Substitutions in a minibinder against a DUF2200 protein

The target was a DUF2200 domain-containing protein from Agarivorans, possibly one domain of it.

Target sequence: MKSTQEQDDQIANMVFSKIYPLYLTKVEKKARTSNELNQVISWLTGYSEAVLQKHINGSATFEAFFADATINPNAKLITGKICGYKVEEIDNPITQQVRYLDKLVDELAKGHELKKILRSA

Starting minibinder: KKKKKKKILIIILIILLIIFIILLKKAKNEKEIDKIKDIFFFITRYIYIIYGDDDDEGEIIREFYDFIQMFAKIEKKKKKKKKKKQ

Structure prediction before any mutation:
Amino acid sequence: MKSTQEQDDQIANMVFSKIYPLYLTKVEKKARTSNELNQVISWLTGYSEAVLQKHINGSATFEAFFADATINPNAKLITGKICGYKVEEIDNPITQQVRYLDKLVDELAKGHELKKILRSA
Amino acid sequence: KKKKKKKILIIILIILLIIFIILLKKAKNEKEIDKIKDIFFFITRYIYIIYGDDDDEGEIIREFYDFIQMFAKIEKKKKKKKKKKQ
């Protein structure tokens, strides 16, 4: 269940602004909003809306995107499978943070309550 | 319901794998192979995000990606052997 260095590099080098529209499409098909999506991303990263908008319109890779983030300390409460991986077992920090985001977006698309998606201790 | 969606996903991935293999055989060097890999990695992420809803679909997509990595490595070795003969 472990990713390779090559796979981790490919994820880290993907551009956030190229993936964000895909997340938005996924959640809007399930009657969720960009506001809700942005709240999920802001919760995970600690980014203000202004900083997040810069990234949405920018060219940062996921490596750069997460390097400047303050990851929510409750992100460790995100568990379970996404894309065939248990997120809690992922060794590479950038890969794990990307998969955290994938997991939260998946929960948003599945109709979970925002209060439950945004983990609290 | 989910069986139909999973069958459609498998069919799409088989078609993509065939296209990938064709493109790999046409690639002239390792840089072209890497570009093809990057394109198909993005396609894999697209398919997962837009169409993947559960653990089974996620595992199928991961296996597809692992297969792409394996074929790319095999083709890189073939290109290296041909260059050494010249």
């Amino acid at each position: 269940m472990k990713s390779t260095q090559e796979q981790d590099d490919q994820i880290a080098n993907m551009v956030f602004s190229k993936i964000y529209p895909l997340y938005l499409t996924k959640v809007e098909k399930k009657a969720r909003t960009s506001n809700e999506l942005n709240q999920v991303i802001s919760w995970l990263t600690g980014y203000s809306e202004a900083v997040l908008q810069k990234h949405i319109n920018g060219s940062a890779t996921f490596e750069a995107f997460f390097a400047d983030a303050t990851i929510n300390p409750n992100a460790k409460l995100i568990t379970g499978k996404i894309c065939g991986y248990k997120v809690e077992e992922i060794d590479n920090p950038i890969t794990q943070q990307v998969r955290y985001l994938d997991k939260l977006v998946d929960e948003l698309a599945k109709g979970h309550e925002l209060k439950k998606i945004l983990r609290s201790a | 319901k989910k069986k139909k969606k999973k069958k459609i996903l498998i069919i799409i991935l088989i078609i993509l794998l065939i296209i990938f293999i064709i493109l790999l055989k046409k690639a002239k060097n390792e840089k072209e192979i890497d570009k093809i890999k990057d394109i198909f990695f993005f396609i894999t992420r697209y398919i997962y995000i837009i169409y993947g809803d559960d653990d089974d679909e996620g595992e199928i997509i991961r296996e597809f990606y692992d297969f792409i990595q394996m074929f790319a490595k095999i083709e890189k070795k073939k290109k290296k052997k041909k260059k050494k003969k010249q």

The structures and changes in binding described here were all predicted by computation, and none was measured.

The first mutant combined F42Y and R62I, and predicted affinity fell. Binder Tyr42 kept the phenylalanine's contacts with target Met14 and Ile19, adding Lys18 and a hydrogen bond to the Val15 backbone. Binder Ile62 lay against target Gly84 and Tyr85, as the arginine had, and also reached Cys83. Losses elsewhere may have outweighed these gains: binder Glu59 gave up its salt bridge to target Lys81, and binder Tyr65 and Gln69 their hydrogen bonds to target Gln10.

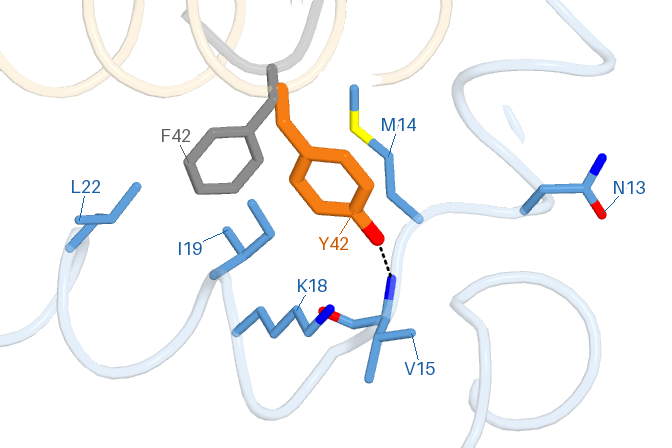
F42Y, with the old side chain in gray, the new one in orange, and target residues including Met14, Val15, Lys18 and Ile19 in blue. Dashes in these pictures mark polar contacts in a single prediction; some don't hold up in repeat predictions, and the text doesn't count them.

D53S with D66N left predicted affinity about the same, so the starting design remained the incumbent. In the binder's loop, Asp53 had made a backbone hydrogen bond with target Lys110, whereas serine only grazed target Lys26, Asp106 and Lys110. Binder Asn66 preserved the aspartate's hydrogen bond to target Gln7, a contact that evidently did not require a charge.

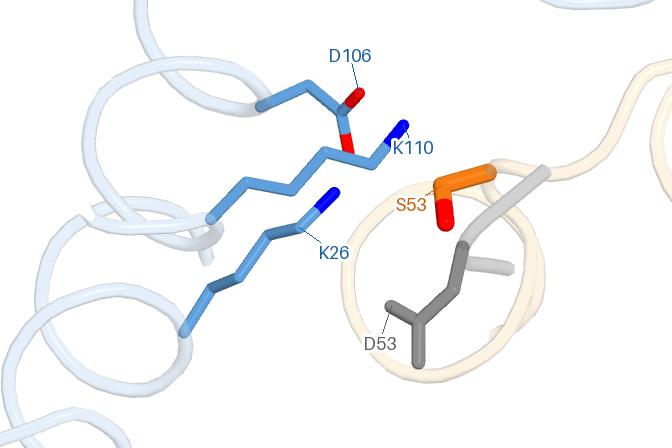
D53S beside target Lys26, Asp106 and Lys110.

The mutant carrying D34Q and Q69F was predicted to bind better. Binder Asp34 had sat near the similarly negative target Glu6, and neutral glutamine removed that pairing while hydrogen bonding to target Gln10. Binder position 69 exchanged its own hydrogen bond to Gln10 for a ring resting against target Glu6, Gln7 and Gln10. Reduced repulsion, broader packing or both could explain the gain, and both substitutions were carried forward.

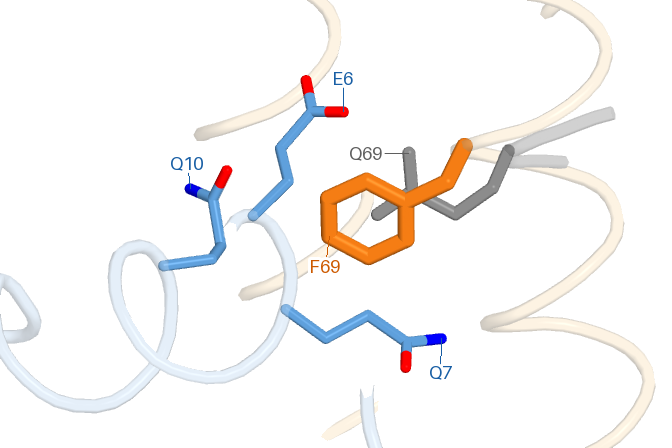
Q69F with target Glu6, Gln7 and Gln10.

R45F alone lowered predicted affinity. Binder Arg45 had leaned on target Met14, hydrogen bonded to Tyr23 and formed a salt bridge with Asp102, despite the positive Arg99 nearby. Phenylalanine touched target Met14 and Ile19 but could supply neither polar interaction, a likely reason for the decline. Binder Tyr48 also lost a hydrogen bond to the target's Cys83 backbone, and binder Ile50 came away from target Leu22.

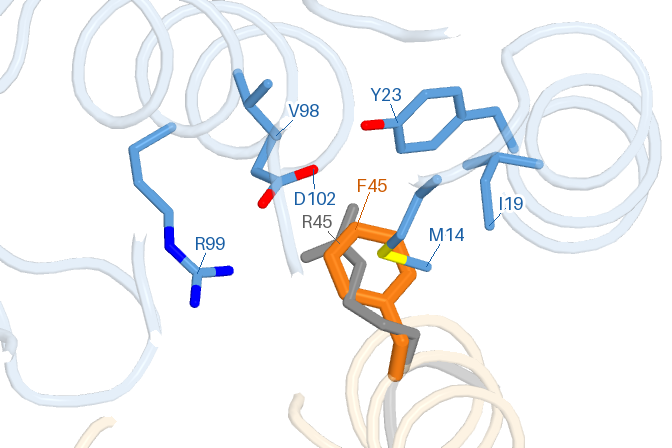
R45F among target Met14, Ile19, Tyr23, Arg99 and Asp102.

With F69Y, the design was less likely to bind, by the model. The binder's new tyrosine still met target Glu6 and Gln7 but no longer covered Gln10, while binder Phe42 gained contact with target Met14. Tyrosine differs from phenylalanine by only a hydroxyl, which perhaps kept the ring from settling as well against this target helix. Phe69 stayed.

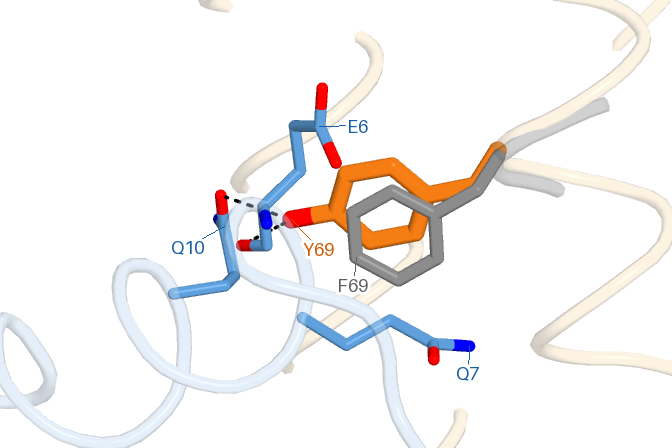
F69Y alongside target Glu6, Gln7 and Gln10.

Q34L, I49K and E59W together were predicted to bind far worse. In the incumbent, Gln34 hydrogen bonded to target Gln10, Glu59 paired with target Lys81, and Ile49 nestled against target Leu22, Tyr23 and Lys26, with a backbone hydrogen bond to that lysine. The mutant could not be placed reliably, so its contacts were unknown. A positive charge in a greasy patch beside target Lys26 was a plausible liability, but any of the substitutions could have contributed.

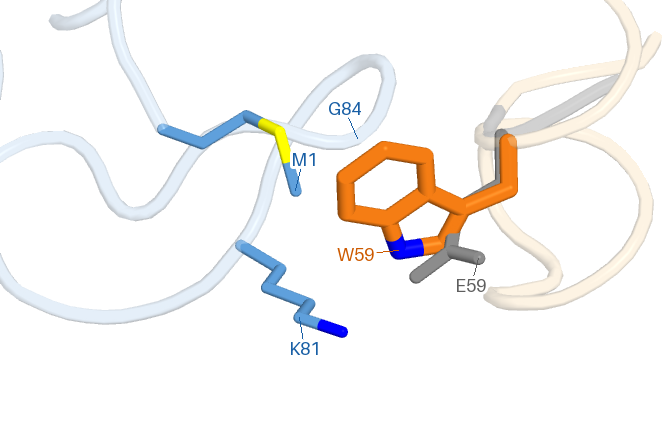
E59W, with the mutant laid onto the incumbent's pose, near target Met1, Lys81 and Gly84.

Pairing R45N with F69H also sent predicted affinity sharply down, and no dependable arrangement of the complex emerged. Asparagine was probably too short to reach target Tyr23 and Asp102 as binder Arg45 had. Histidine offered a smaller, more polar ring where binder Phe69 had covered target Glu6, Gln7 and Gln10. Their effects could not be separated.

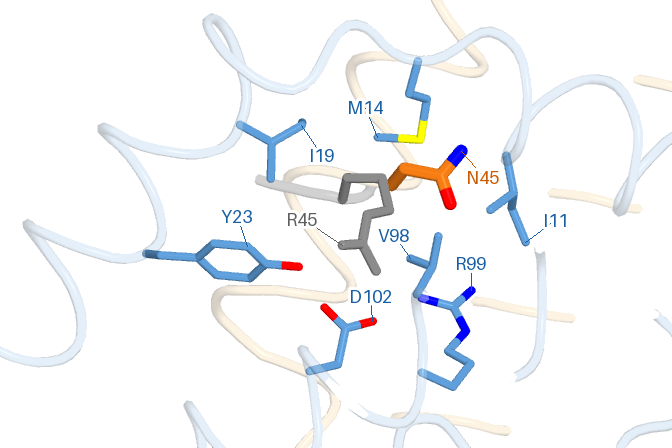
R45N amid target Met14, Ile19, Tyr23, Arg99 and Asp102.

Y65N raised predicted affinity and joined the incumbent. At binder position 65, tyrosine and asparagine alike made only glancing contact with target Gln7, and elsewhere binder Phe42 lost its contact with target Lys18. The gain belonged to this single substitution, but the contacts did not explain it.

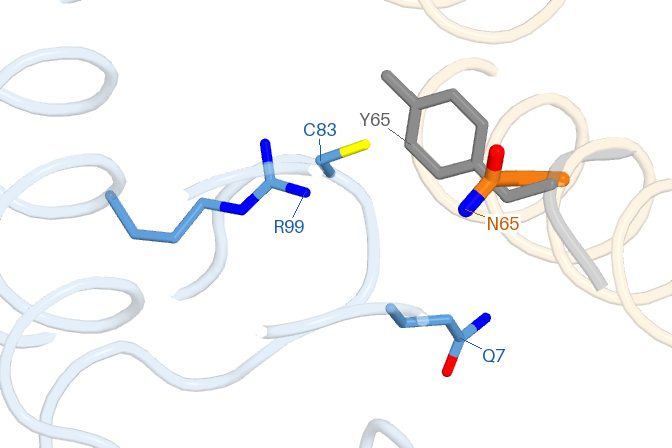
Y65N with target Gln7, Cys83 and Arg99.

A mutant with F42L, R45D and I49L was far less likely to bind, by the model, which found no trustworthy placement for it. It altered the binder's Phe42, which had touched target Ile19, along with Ile49 at the target's Leu22 patch and Arg45 opposite target Asp102. Reversing the charge at position 45 could have turned a salt bridge into repulsion, although the two leucines may have fitted poorly too.

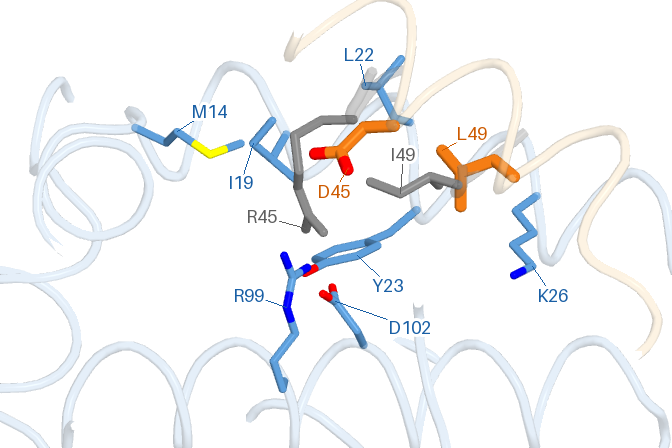
I49L and R45D near target Leu22, Tyr23, Lys26, Arg99 and Asp102.

I50W, E59K and D66Y produced a large fall in predicted affinity. Binder Ile50 had rested on target Leu22 and Thr25, whereas the bulkier tryptophan met Thr25 and Lys29. Binder Lys59 put a positive charge near target Lys81, which the glutamate had lightly touched. Binder Tyr66 lost the aspartate's hydrogen bond to target Gln7 and found no lasting partner. Each change could have hurt, and a new salt bridge from binder Asp55 to target Lys81 did not compensate.

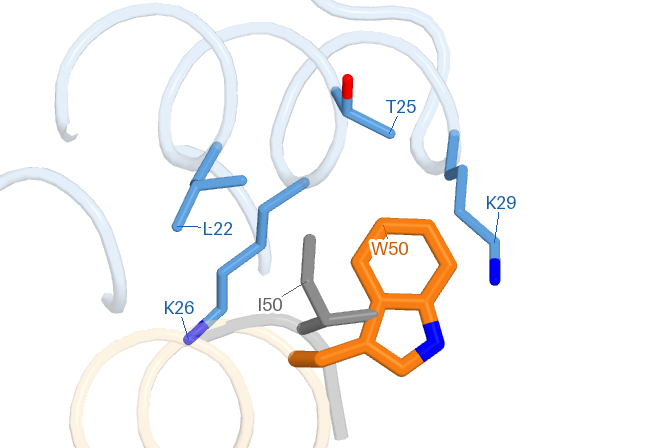
I50W beside target Leu22, Thr25, Lys26 and Lys29.

R45F came up again, now in the incumbent carrying Asn65, and was predicted to bind worse. As before, the ring contacted target Met14 and Ile19, the arginine's bonds to target Tyr23 and Asp102 disappeared, and binder Ile50 left target Leu22. The repeat strengthened the inference that hydrophobic contact alone could not replace arginine here.

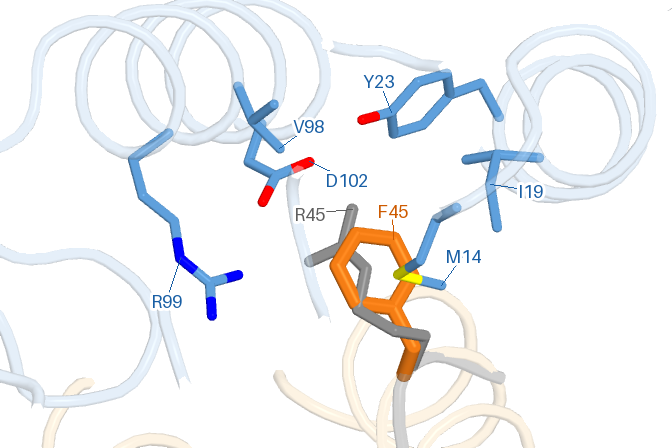
R45F with target Met14, Ile19, Tyr23, Val98, Arg99 and Asp102.

Y46A made no appreciable difference to predicted affinity and was not kept. Alanine still touched target Leu22, as the tyrosine had, and binder Phe42 regained target Lys18. Most of the aromatic side chain at binder position 46 therefore seemed dispensable.

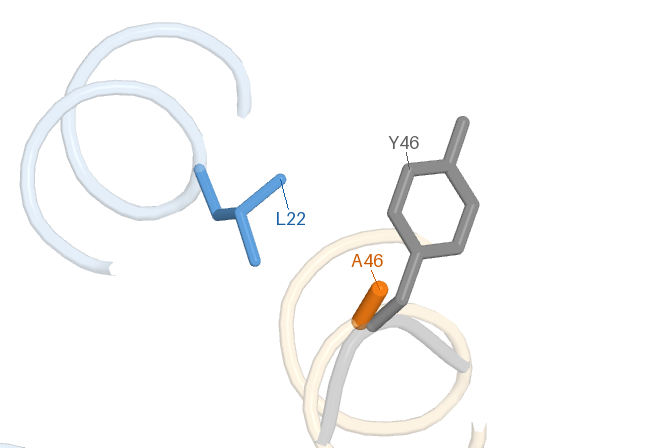
Y46A next to target Leu22.

Combining F41M and I49V gave a design predicted to bind much worse. Binder Phe41 had spanned target Gln10, Ile11 and Met14, but methionine retained only Gln10. Binder Val49, one carbon smaller than isoleucine, kept target Leu22 and Lys26 but lost Tyr23 and the backbone hydrogen bond to Lys26. Binder Tyr48 also lost its bond to the target's Cys83 backbone. Both replacements were hydrophobic, which suggested that shape mattered as well as greasiness.

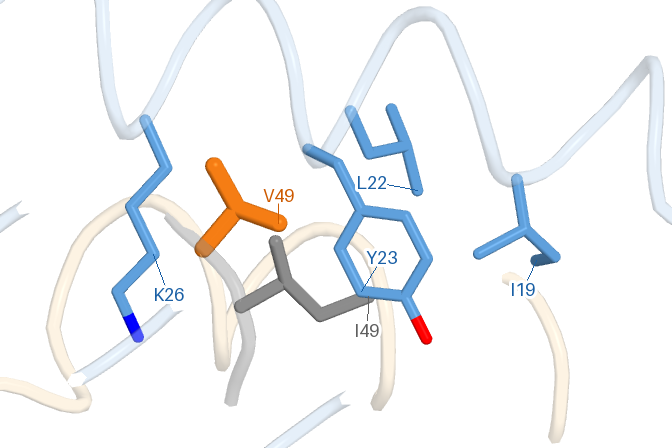
I49V among target Ile19, Leu22, Tyr23 and Lys26.

After K76R, predicted affinity was essentially unchanged. Binder Lys76 had no consistent partner, while arginine formed a salt bridge with target Glu6. Such pairs can add little at the rim of an interface, where water competes for both charges, and that may have applied here. The incumbent kept its lysine.

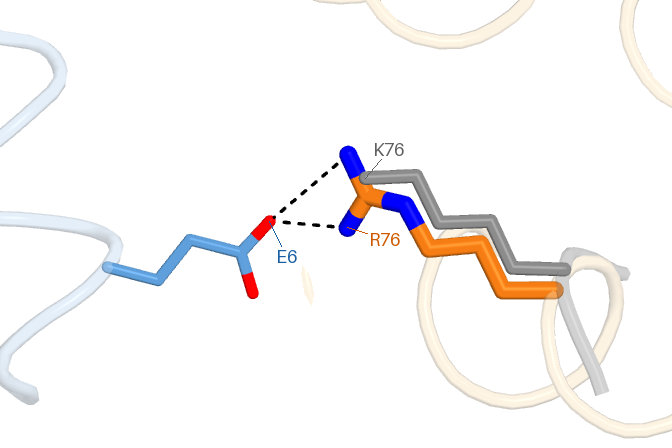
K76R and target Glu6.

D38L, D53R and E59S made binding much less likely, by the model. Leucine could not maintain binder Asp38's hydrogen bond to target Gln10. Binder Arg53 lost the loop's backbone hydrogen bond with target Lys110 and only skimmed that residue and Asp106. Binder Ser59, like the glutamate before it, made faint contact around target Gly84, and binder Tyr48 lost its bond to target Cys83. The missing hydrogen bonds offered a possible explanation, without singling out one substitution.

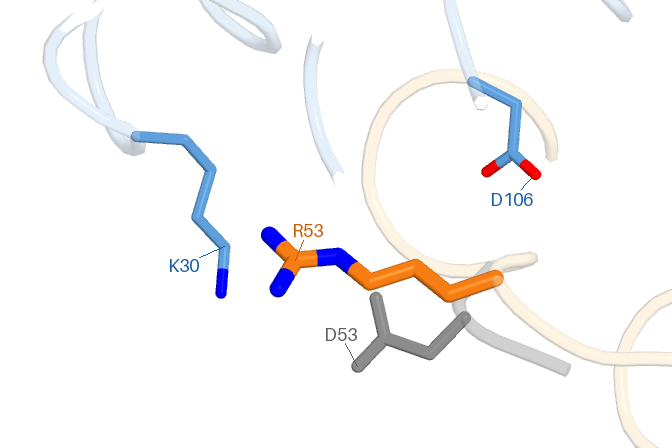
D53R near target Lys30 and Asp106.

With R45K and G58A, predicted affinity fell. Binder Lys45 preserved the salt bridge to target Asp102 and touched Met14 and Ile19, but lacked arginine's hydrogen bond to Tyr23. Binder Ala58 pressed against target Cys83, which glycine had scarcely reached. Positive charge alone may not have been enough at position 45, though the added methyl group at 58 could also have been responsible.

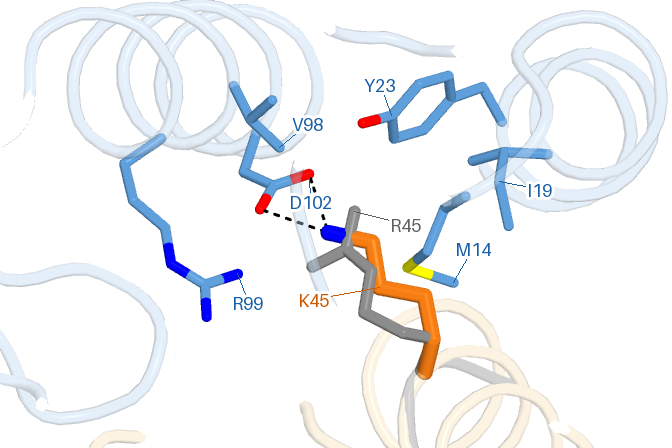
R45K amid target Met14, Ile19, Tyr23, Arg99 and Asp102.

The K37L mutant was predicted to bind better and became the incumbent. Binder Lys37 had formed a salt bridge with target Glu6 in the starting design, but by now only brushed Glu6 and Gln10. Leucine made slight contact with target Gln10, and binder Phe42 picked up target Lys18. These small shifts hardly explained the gain, though leucine may have steadied the binder's helix.

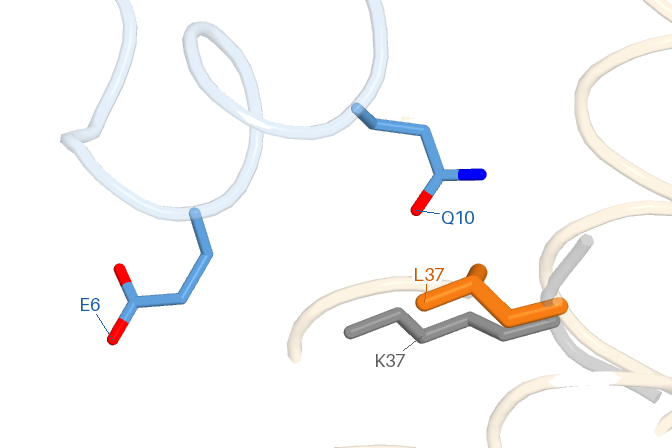
K37L beside target Glu6 and Gln10.

D38N, F41S and Y48Q together increased predicted affinity, and all were retained. Binder Asn38 kept the hydrogen bond to target Gln10. Binder Ser41 touched only Gln10, giving up target Ile11 and Met14, and binder Ile50 lost target Leu22. Binder Gln48 stayed against target Cys83, trading the tyrosine's Ile82 contact and Cys83 backbone bond for a hydrogen bond to target Arg99. That new bond may have helped, but it was not tested alone. Since Phe41 proved replaceable here, I49V became the stronger suspect in the earlier pairing with F41M.

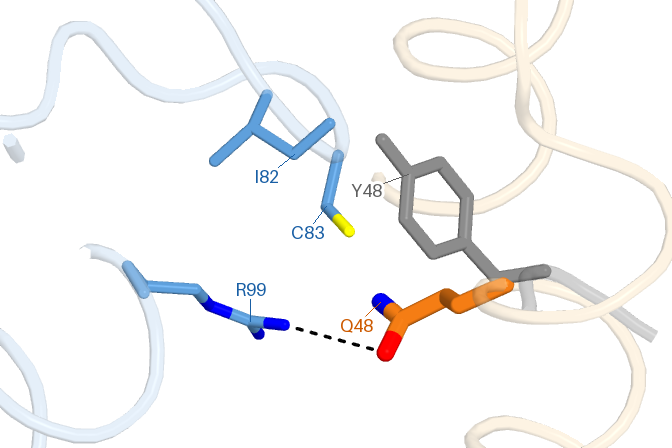
Y48Q with target Ile82, Cys83 and Arg99.

K76R, tried in this new incumbent, left predicted binding about where it was. Arginine again made a salt bridge with target Glu6 where binder Lys76 had lacked a stable contact, and again the extra pair brought no clear benefit. It was not adopted.

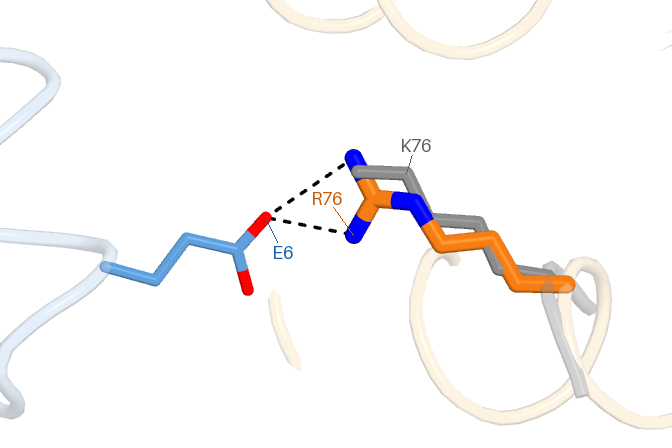
K76R next to target Glu6.

The best design overall carried D34Q, K37L, D38N, F41S, Y48Q, Y65N and Q69F. It was predicted to bind far better than the starting minibinder, with a confidently modelled interface.

Final sequence: KKKKKKKILIIILIILLIIFIILLKKAKNEKEIQKILNIFSFITRYIQIIYGDDDDEGEIIREFNDFIFMFAKIEKKKKKKKKKKQ

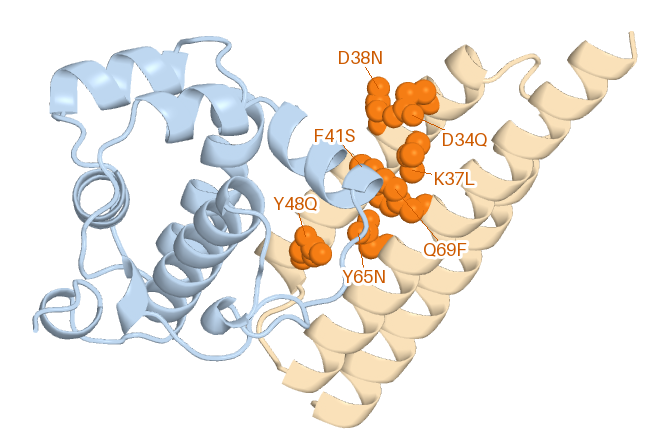
The whole final complex, with the target in pale blue, the binder in pale orange and the side chains that differ from the start as orange spheres.

Against this target, the predictions most clearly favored arginine at binder position 45, where one long side chain could lie on target Met14 and bond to both Tyr23 and Asp102. Every mutant that replaced it was predicted to bind worse. The same held for binder Ile49, against target Leu22, Tyr23 and Lys26, although it was never changed alone. Phenylalanine was preferred over tyrosine at binder position 69, across target Glu6, Gln7 and Gln10.

Around those positions, the favored design used neutral amides, with Gln34 and Asn38 bonding to target Gln10 and Gln48 to target Arg99, each introduced alongside other substitutions. It kept hydrophobic Phe42 against target Lys18 and Ile19 and Ile50 against target Thr25 and Lys26, while its Asp53, Glu59 and Asp66 engaged target Lys110, Lys81 and Gln7, respectively. Binder Leu37 and Asn65 each improved predicted binding despite little direct contact, and positions 41 and 46 did not appear to need aromatic rings.

The predictions argued against giving up the polar bonds of binder Arg45 and, less certainly because the substitutions came in groups, against reshaping Ile49, enlarging Ile50, dropping the hydrogen bonds at 38 and 66, or placing positive charges beside the target's lysines. An additional salt bridge from binder position 76 to target Glu6 offered no clear predicted advantage.